The starting design, a 94-residue minibinder, lay with its second helix against a HigA2-like helix-turn-helix domain-containing protein from Rubrivirga.

Target sequence: MPGPTRSTGNVFEDLGFESEEAALLRVKSRLLSSLASFVAEFDTQADAAAALGVSRPRVSEIKNGHLDKFSTDNLIGLCYRAGLRVPDFDLVPAR

Starting design: SREEREAMEKRIKEFIVMLVEAFQETKDKPEALISINAARRRFRRDFEKYGIGEGMRKEIFRALDVFEEMVKGYKGDDDEYLEREGRRVREVLQ

In silico complex, binder last:
């Protein structure tokens, strides 16, 4: 029953990651996806690399969704270089 | 055990089909590529934990590779492409 049903948006829980790890992966996924969209606006990976101050292989890793290659710290820093900002948010009790 | 291994193999294949269907609906390429890489990471753990055989591992990763090429090759506005390539992924899982 639960496995084939579309989840409420945490694919990592659906894949069977523990809840704490799935929550981290979800945050990392949002950050990496935003960077991938930023990179996609450049005509070449070299131009994107210059804009982010990283190597071209690093841009390829972003574009291809290689989540394993990045820490959350890396992703937040790269987002700031791209002009992307994490908005204020409130934490809520899980229940 | 053999039963646990076979159940995990089936679950992995079903999950790949679900990822393909999600992409066919959302058409969100970054999200799909990230999900593919997360799936590879998770499935490597499952391969070791359940002793999944080399042939099955190759079949599963082949399906993810085909799906990844489907995502990268999608240029928008092409439902026939999405249906055709989705069938290719399913056929690899046969």
């Amino acid at each position: 029953m639960p496995g084939p049903t579309r989840s409420t948006g945490n694919v990592f829980e659906d894949l069977g990651f523990e809840s704490e790890e799935a929550a981290l992966l979800r945050v990392k996924s949002r950050l990496l996806s935003s960077l991938a969209s930023f990179v996609a606006e450049f005509d070449t990976q070299a131009d994107a690399a210059a804009a982010l101050g990283v190597s071209r292989p690093r841009v390829s890793e972003i574009k291809n969704g290689h989540l394993d290659k990045f820490s959350t710290d890396n992703l937040i820093g790269l987002c700031y270089r791209a002009g992307l900002r994490v908005p204020d948010f409130d934490l809520v009790p899980a229940r | 055990s053999r039963e646990e291994r076979e159940a995990m193999e089936k679950r992995i294949k079903e999950f790949i089909v679900m990822l393909v269907e999600a992409f066919q609906e959302t058409k969100d390429k970054p999200e799909a590529l990230i999900s593919i890489n997360a799936a590879r990471r998770r499935f490597r753990r499952d391969f070791e934990k359940y002793g999944i055989g080399e042939g099955m591992r190759k079949e599963i990763f082949r399906a993810l590779d085909v799906f990844e090429e489907m995502v990268k090759g999608y240029k928008g506005d092409d439902d026939e492409y999405l249906e055709r390539e989705g069938r290719r992924v399913r056929e690899v899982l046969q």

One end of that helix, around binder Pro30 and Ile34, met target Ser33 and its neighbours. Farther along, binder Arg41, Arg42 and Arg45 gathered around target Phe17, while the binder's first helix contributed Phe15 and Glu25. The structures were predicted, and the ranking of variants was computed from their interfaces rather than measured.

## Round 1: I34N and R42Y

Binder Ile34 rested against target Ser29, Leu32, Ser33 and Gly65, and binder Arg42 lay along target Leu15, Gly16 and Phe17. Changing them to asparagine and tyrosine was predicted to diminish binding severely. The variant could not be placed reliably on the target, leaving no contacts to interpret, and neither change was kept.

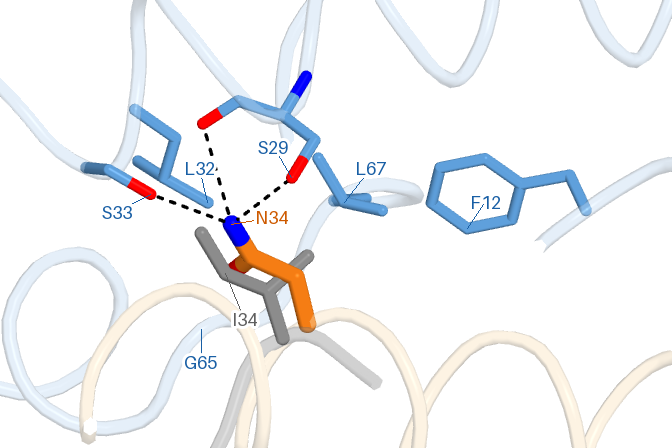
I34N is shown with the old side chain in gray, the new in orange, and target residues including Ser29, Leu32 and Ser33 in blue. Throughout, dashed lines are the polar contacts of just the one model drawn; a bond that most other predictions lack is treated as absent in the text.

## Round 2: R42Q

Glutamine replaced binder Arg42, which hydrogen-bonded to the backbone of target Gly16. Predicted binding hardly moved, so the start remained the working design. Gln42 lost that bond but still lay along target Leu15, Gly16 and Phe17, suggesting that this stretch did not require a positive charge.

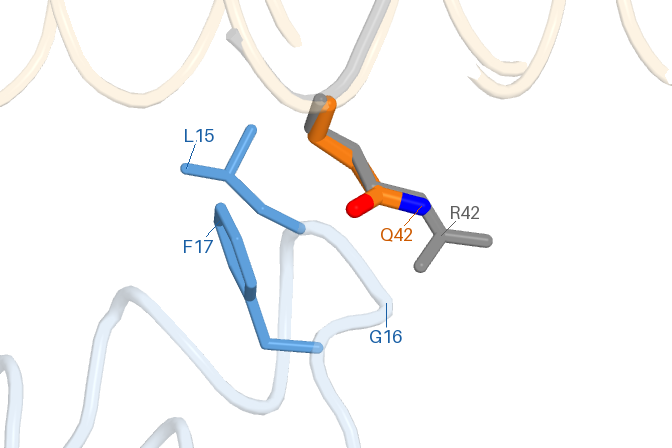
R42Q is shown beside target Leu15, Gly16 and Phe17.

## Round 3: I34T

Binder Ile34, seated between the target's Ser29 to Ser33 turn and Gly65, became the smaller threonine. This was predicted to diminish binding and was dropped. Thr34 hydrogen-bonded to target Ser29 and touched Leu32, Gly65 and Leu67, while binder Arg42 lost target Leu15. The new bond probably could not repay the loss of nonpolar surface.

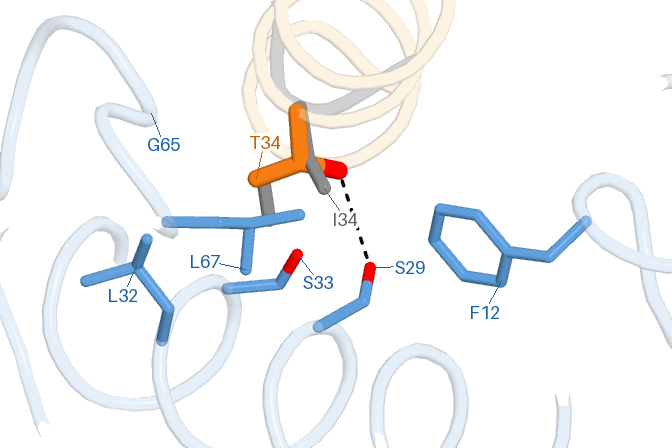
I34T is shown among target Ser29, Leu32, Gly65 and Leu67.

## Round 4: E31F and R41I

Binder Glu31, which only grazed target Ser33, became phenylalanine. Binder Arg41, which leaned on target Phe17 and formed salt bridges with Glu21 and Asp68, became isoleucine. Together they were predicted to boost binding greatly, and both entered the working design.

Phe31 reached target Val11, and Ile41 sat against target Phe17 and Asp68 without the bridges. Covering hydrophobic surface may have been worth more than ion pairs that compete with water, though neither change was tested alone.

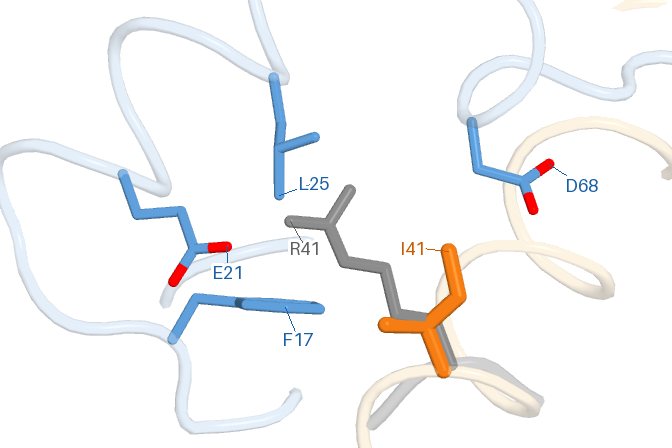
R41I is shown with target Phe17, Glu21, Leu25 and Asp68.

## Round 5: I34N

Binder Ile34 now touched target Leu67 as well as Ser29, Leu32, Ser33 and Gly65. Asparagine in its place was predicted to diminish binding sharply, so isoleucine stayed. Asn34 hydrogen-bonded to target Ser29 and Ser33 but lost Leu32 and Gly65. Stripping water from an amide is costly, and these bonds apparently did not compensate.

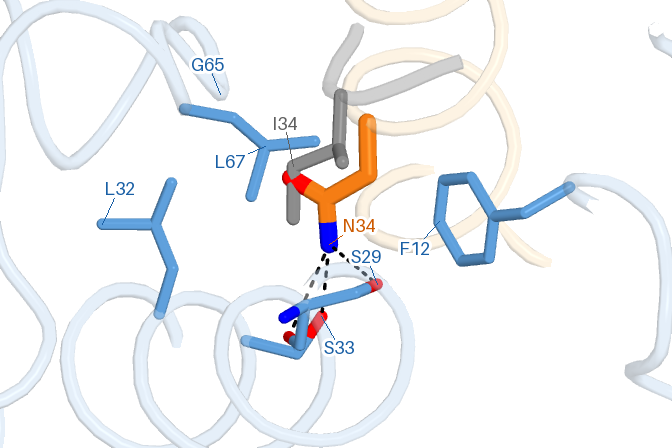
I34N is shown with target Ser29, Leu32, Ser33, Gly65 and Leu67.

## Round 6: L33F

Phenylalanine replaced binder Leu33, which rested on target Asn64. Binding was predicted to stay about level, and leucine was retained. The ring met the same residue and nothing new, so its extra bulk seemed to go unused.

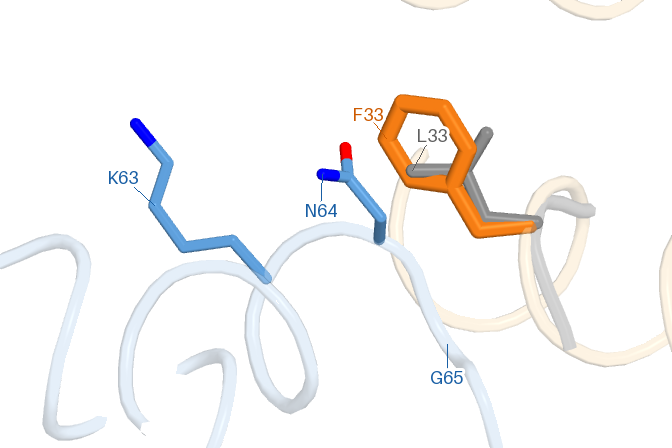
L33F is shown near target Lys63, Asn64 and Gly65.

## Round 7: A22Q

Ala22, on the binder's first helix, had no consistent contact with the target. Changing it to glutamine left predicted binding much the same, and alanine stayed. Gln22 merely brushed target Val11, probably too lightly to matter, while binder Arg42 lost its bond to target Gly16.

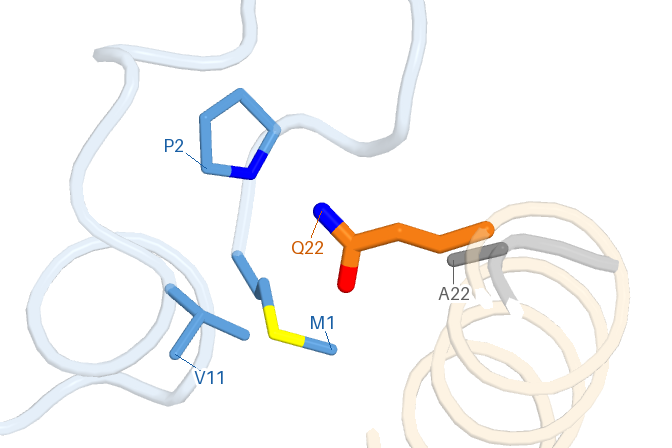
A22Q is shown with target Met1, Pro2 and Val11.

## Round 8: R45K

Binder Arg45, which lay against target Phe17 and paired with Glu21, became lysine. There was no appreciable effect on predicted binding, and the change was not adopted. Lys45 held neither contact steadily, implying that the salt bridge was dispensable in this design, at least while the positive charge remained.

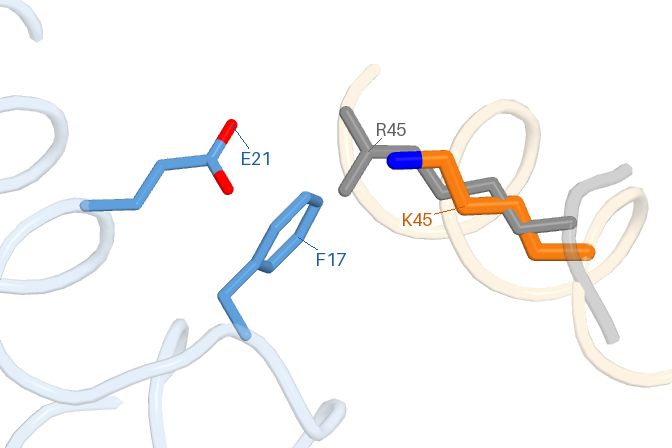
R45K is shown beside target Phe17 and Glu21.

## Round 9: I34S

Serine replaced binder Ile34, which spanned from target Leu32 and its neighbouring serines to Gly65 and Leu67. Binding was predicted to diminish steeply, and the working design stood. Ser34 reached only target Leu67, and binder Asn37 lost contact with target His66. So short a side chain probably left the site underfilled.

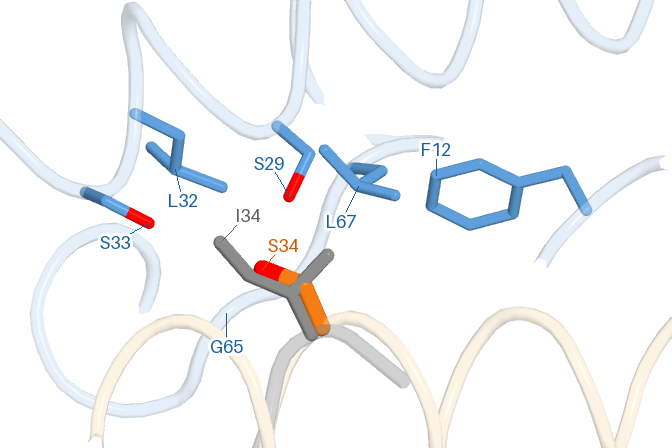
I34S is shown among target Ser29, Leu32, Gly65 and Leu67.

## Round 10: R42Q

Binder Arg42, still bonded to the backbone of target Gly16, again became glutamine, now alongside binder Phe31 and Ile41. The change was predicted to boost binding and was carried forward.

Gln42 stayed against target Leu15, Gly16 and Phe17 without the bond, and Phe17 gained binder Ala38 as a partner while losing binder Arg45. Since the same change was neutral in round 2, its value apparently depended on the round 4 changes, perhaps through a different fit around Phe17.

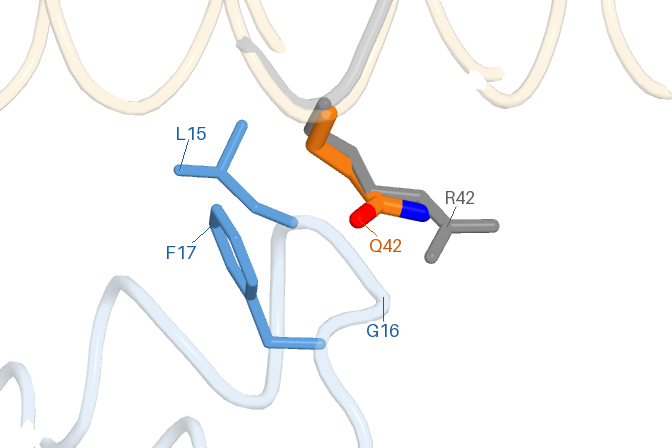
R42Q is shown along target Leu15, Gly16 and Phe17.

## Round 11: I34N and N37S

Binder Ile34, beside target Leu32, became asparagine. Binder Asn37, which touched target His66 and bonded to the backbone of Asn64 and Gly65, became serine. The pair was predicted to diminish binding heavily and was discarded.

Asn34 repeated its round 5 contacts, and Ser37 bonded to the backbone of target Gly65 and Leu67. Binder Met18 and Arg45 picked up target Pro4 and Phe17, respectively. Losing isoleucine could have explained the whole decline, so the serine's effect remained unclear.

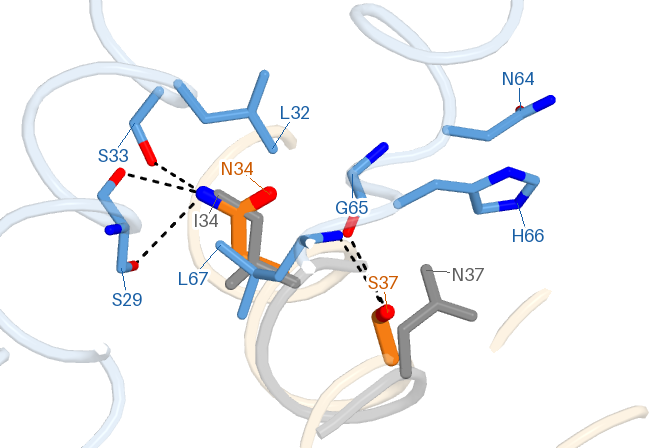
I34N and N37S are shown with target Ser29, Ser33, Asn64, Gly65 and Leu67.

## Round 12: P30T and A38L

Threonine replaced binder Pro30, which met target Ser33 and Ala36, and leucine replaced binder Ala38, which met target Phe12 and Phe17. These changes were predicted to diminish binding, and neither was kept.

Both positions retained their partners, and Leu38 added target Leu25. Amid other shifts, binder Phe31 and Ile34 gained target Phe12, but Ile34 lost target Ser33 and binder Ile41 lost target Phe17. Leucine may have crowded its neighbours, although threonine could also have been responsible.

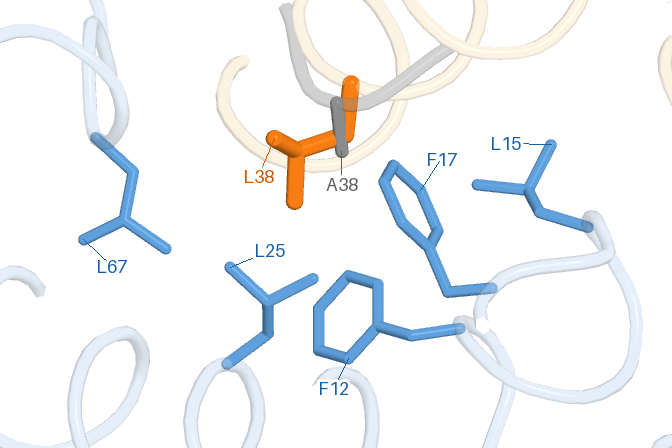
A38L is shown among target Phe12, Phe17 and Leu25.

## Round 13: R11A and R45K

Binder Arg11, with no lasting target contact, became alanine, and binder Arg45, paired with target Glu21, became lysine. Predicted binding diminished, so both arginines stayed.

Ala11 only skimmed target Met1 and Pro2, and Lys45 found no steady partner. Binder Ala38 lost target Phe17, and binder Gln42 lost target Gly16. Round 8 might seem to implicate R11A, but Arg45 could have become more important once Arg42 was gone.

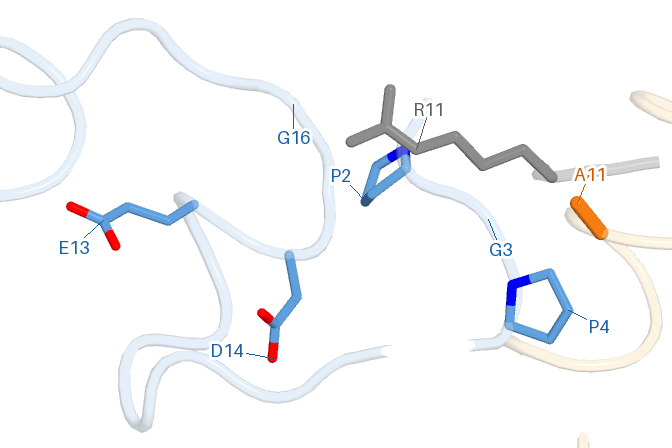
R11A is shown with target Pro2, Pro4, Glu13 and Asp14.

## Round 14: A22L

Binder Ala22, still without a regular target partner, became leucine. Predicted binding was essentially unchanged, and the working design kept alanine. Leu22 grazed target Arg6 and Val11, while binder Phe31 gained target Phe12. With polar and nonpolar replacements both neutral, the position looked peripheral.

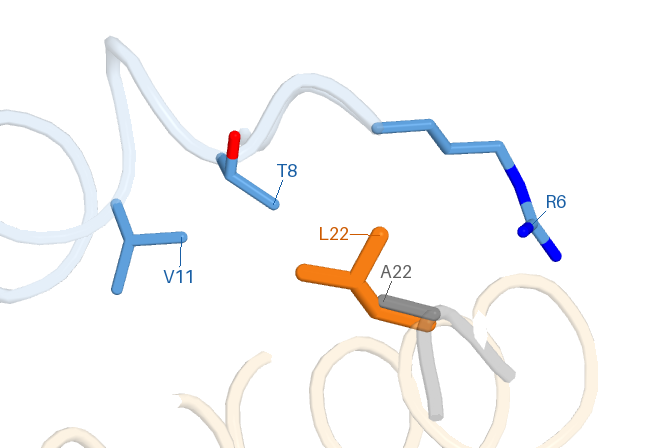
A22L is shown near target Arg6, Thr8 and Val11.

## Round 15: R45E

Glutamate replaced binder Arg45, the salt-bridge partner of target Glu21. The change was predicted to diminish binding drastically and was set aside. Glu45 made no stable contact, and binder Ala38 lost target Phe17. Because lysine had given up the bridge at little cost in round 8, repulsion from Glu21 seemed a likelier cause than the missing bridge alone.

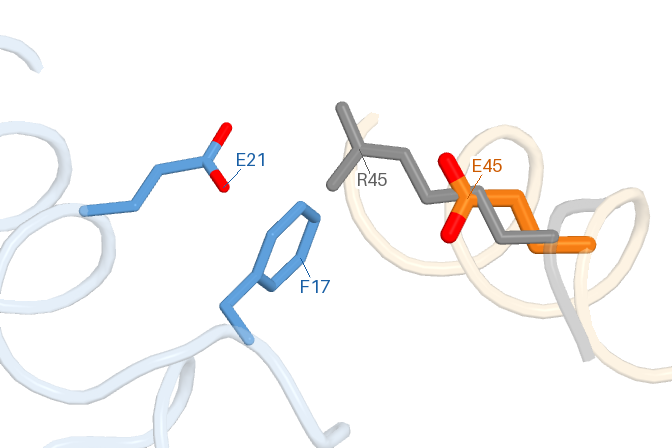
R45E is shown with target Phe17 and Glu21.

## Round 16: F15E and P30N

Binder Phe15, which covered target Val11, Asp14 and Leu15, became glutamate, and binder Pro30, against target Ser33 and Ala36, became asparagine. The combination was predicted to boost binding, and both changes were kept.

Asn30 preserved proline's contacts and added a hydrogen bond to target Ser37. Glu15 held only target Leu15, but binder Met18, Leu19 and Phe31 gained target Asp14, Leu15 and Pro2, respectively. The new bond or a resettling of the first helix might have explained the gain, but the two changes were not separated.

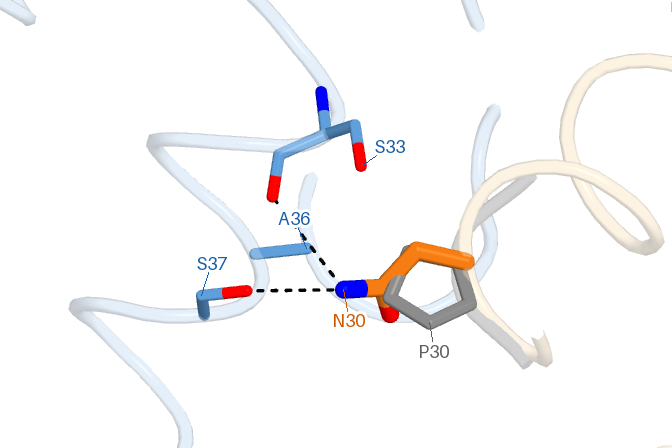
P30N is shown beside target Ser33, Ala36 and Ser37.

## What the predictions favored

The best design came from round 16 and carried F15E, P30N, E31F, R41I and R42Q. Its interface was modelled with confidence, and it was predicted to bind far better than the start.

Final design: SREEREAMEKRIKEEIVMLVEAFQETKDKNFALISINAARIQFRRDFEKYGIGEGMRKEIFRALDVFEEMVKGYKGDDDEYLEREGRRVREVLQ

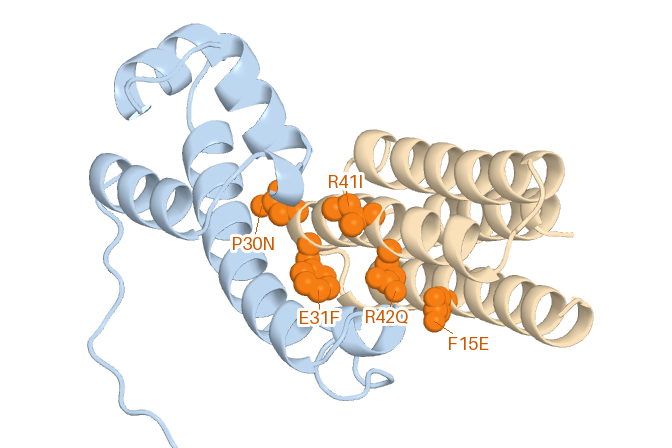
The whole final complex is shown with the target in pale blue, the binder in pale orange, and side chains that differ from the start as orange spheres.

The predictions favored an interface carried by the binder's second helix. The clearest preference was for hydrophobic isoleucine at position 34, against target Leu32 and Leu67. Nonpolar Phe31 and Ile41 were favored as a pair, covering target Val11, Phe12 and Phe17, and in their company neutral Gln42 suited the target's Gly16 loop. Glu15 and Asn30 were likewise supported only together. Backbone-bonding Asn37 and small Ala38 seemed worth keeping, though neither was varied alone, and position 45 was best left positive, facing target Glu21.

Extra bulk at binder positions 22 and 33 brought no predicted benefit. The changes to avoid were a negative charge at 45 and small or polar side chains at 34, even those that added hydrogen bonds.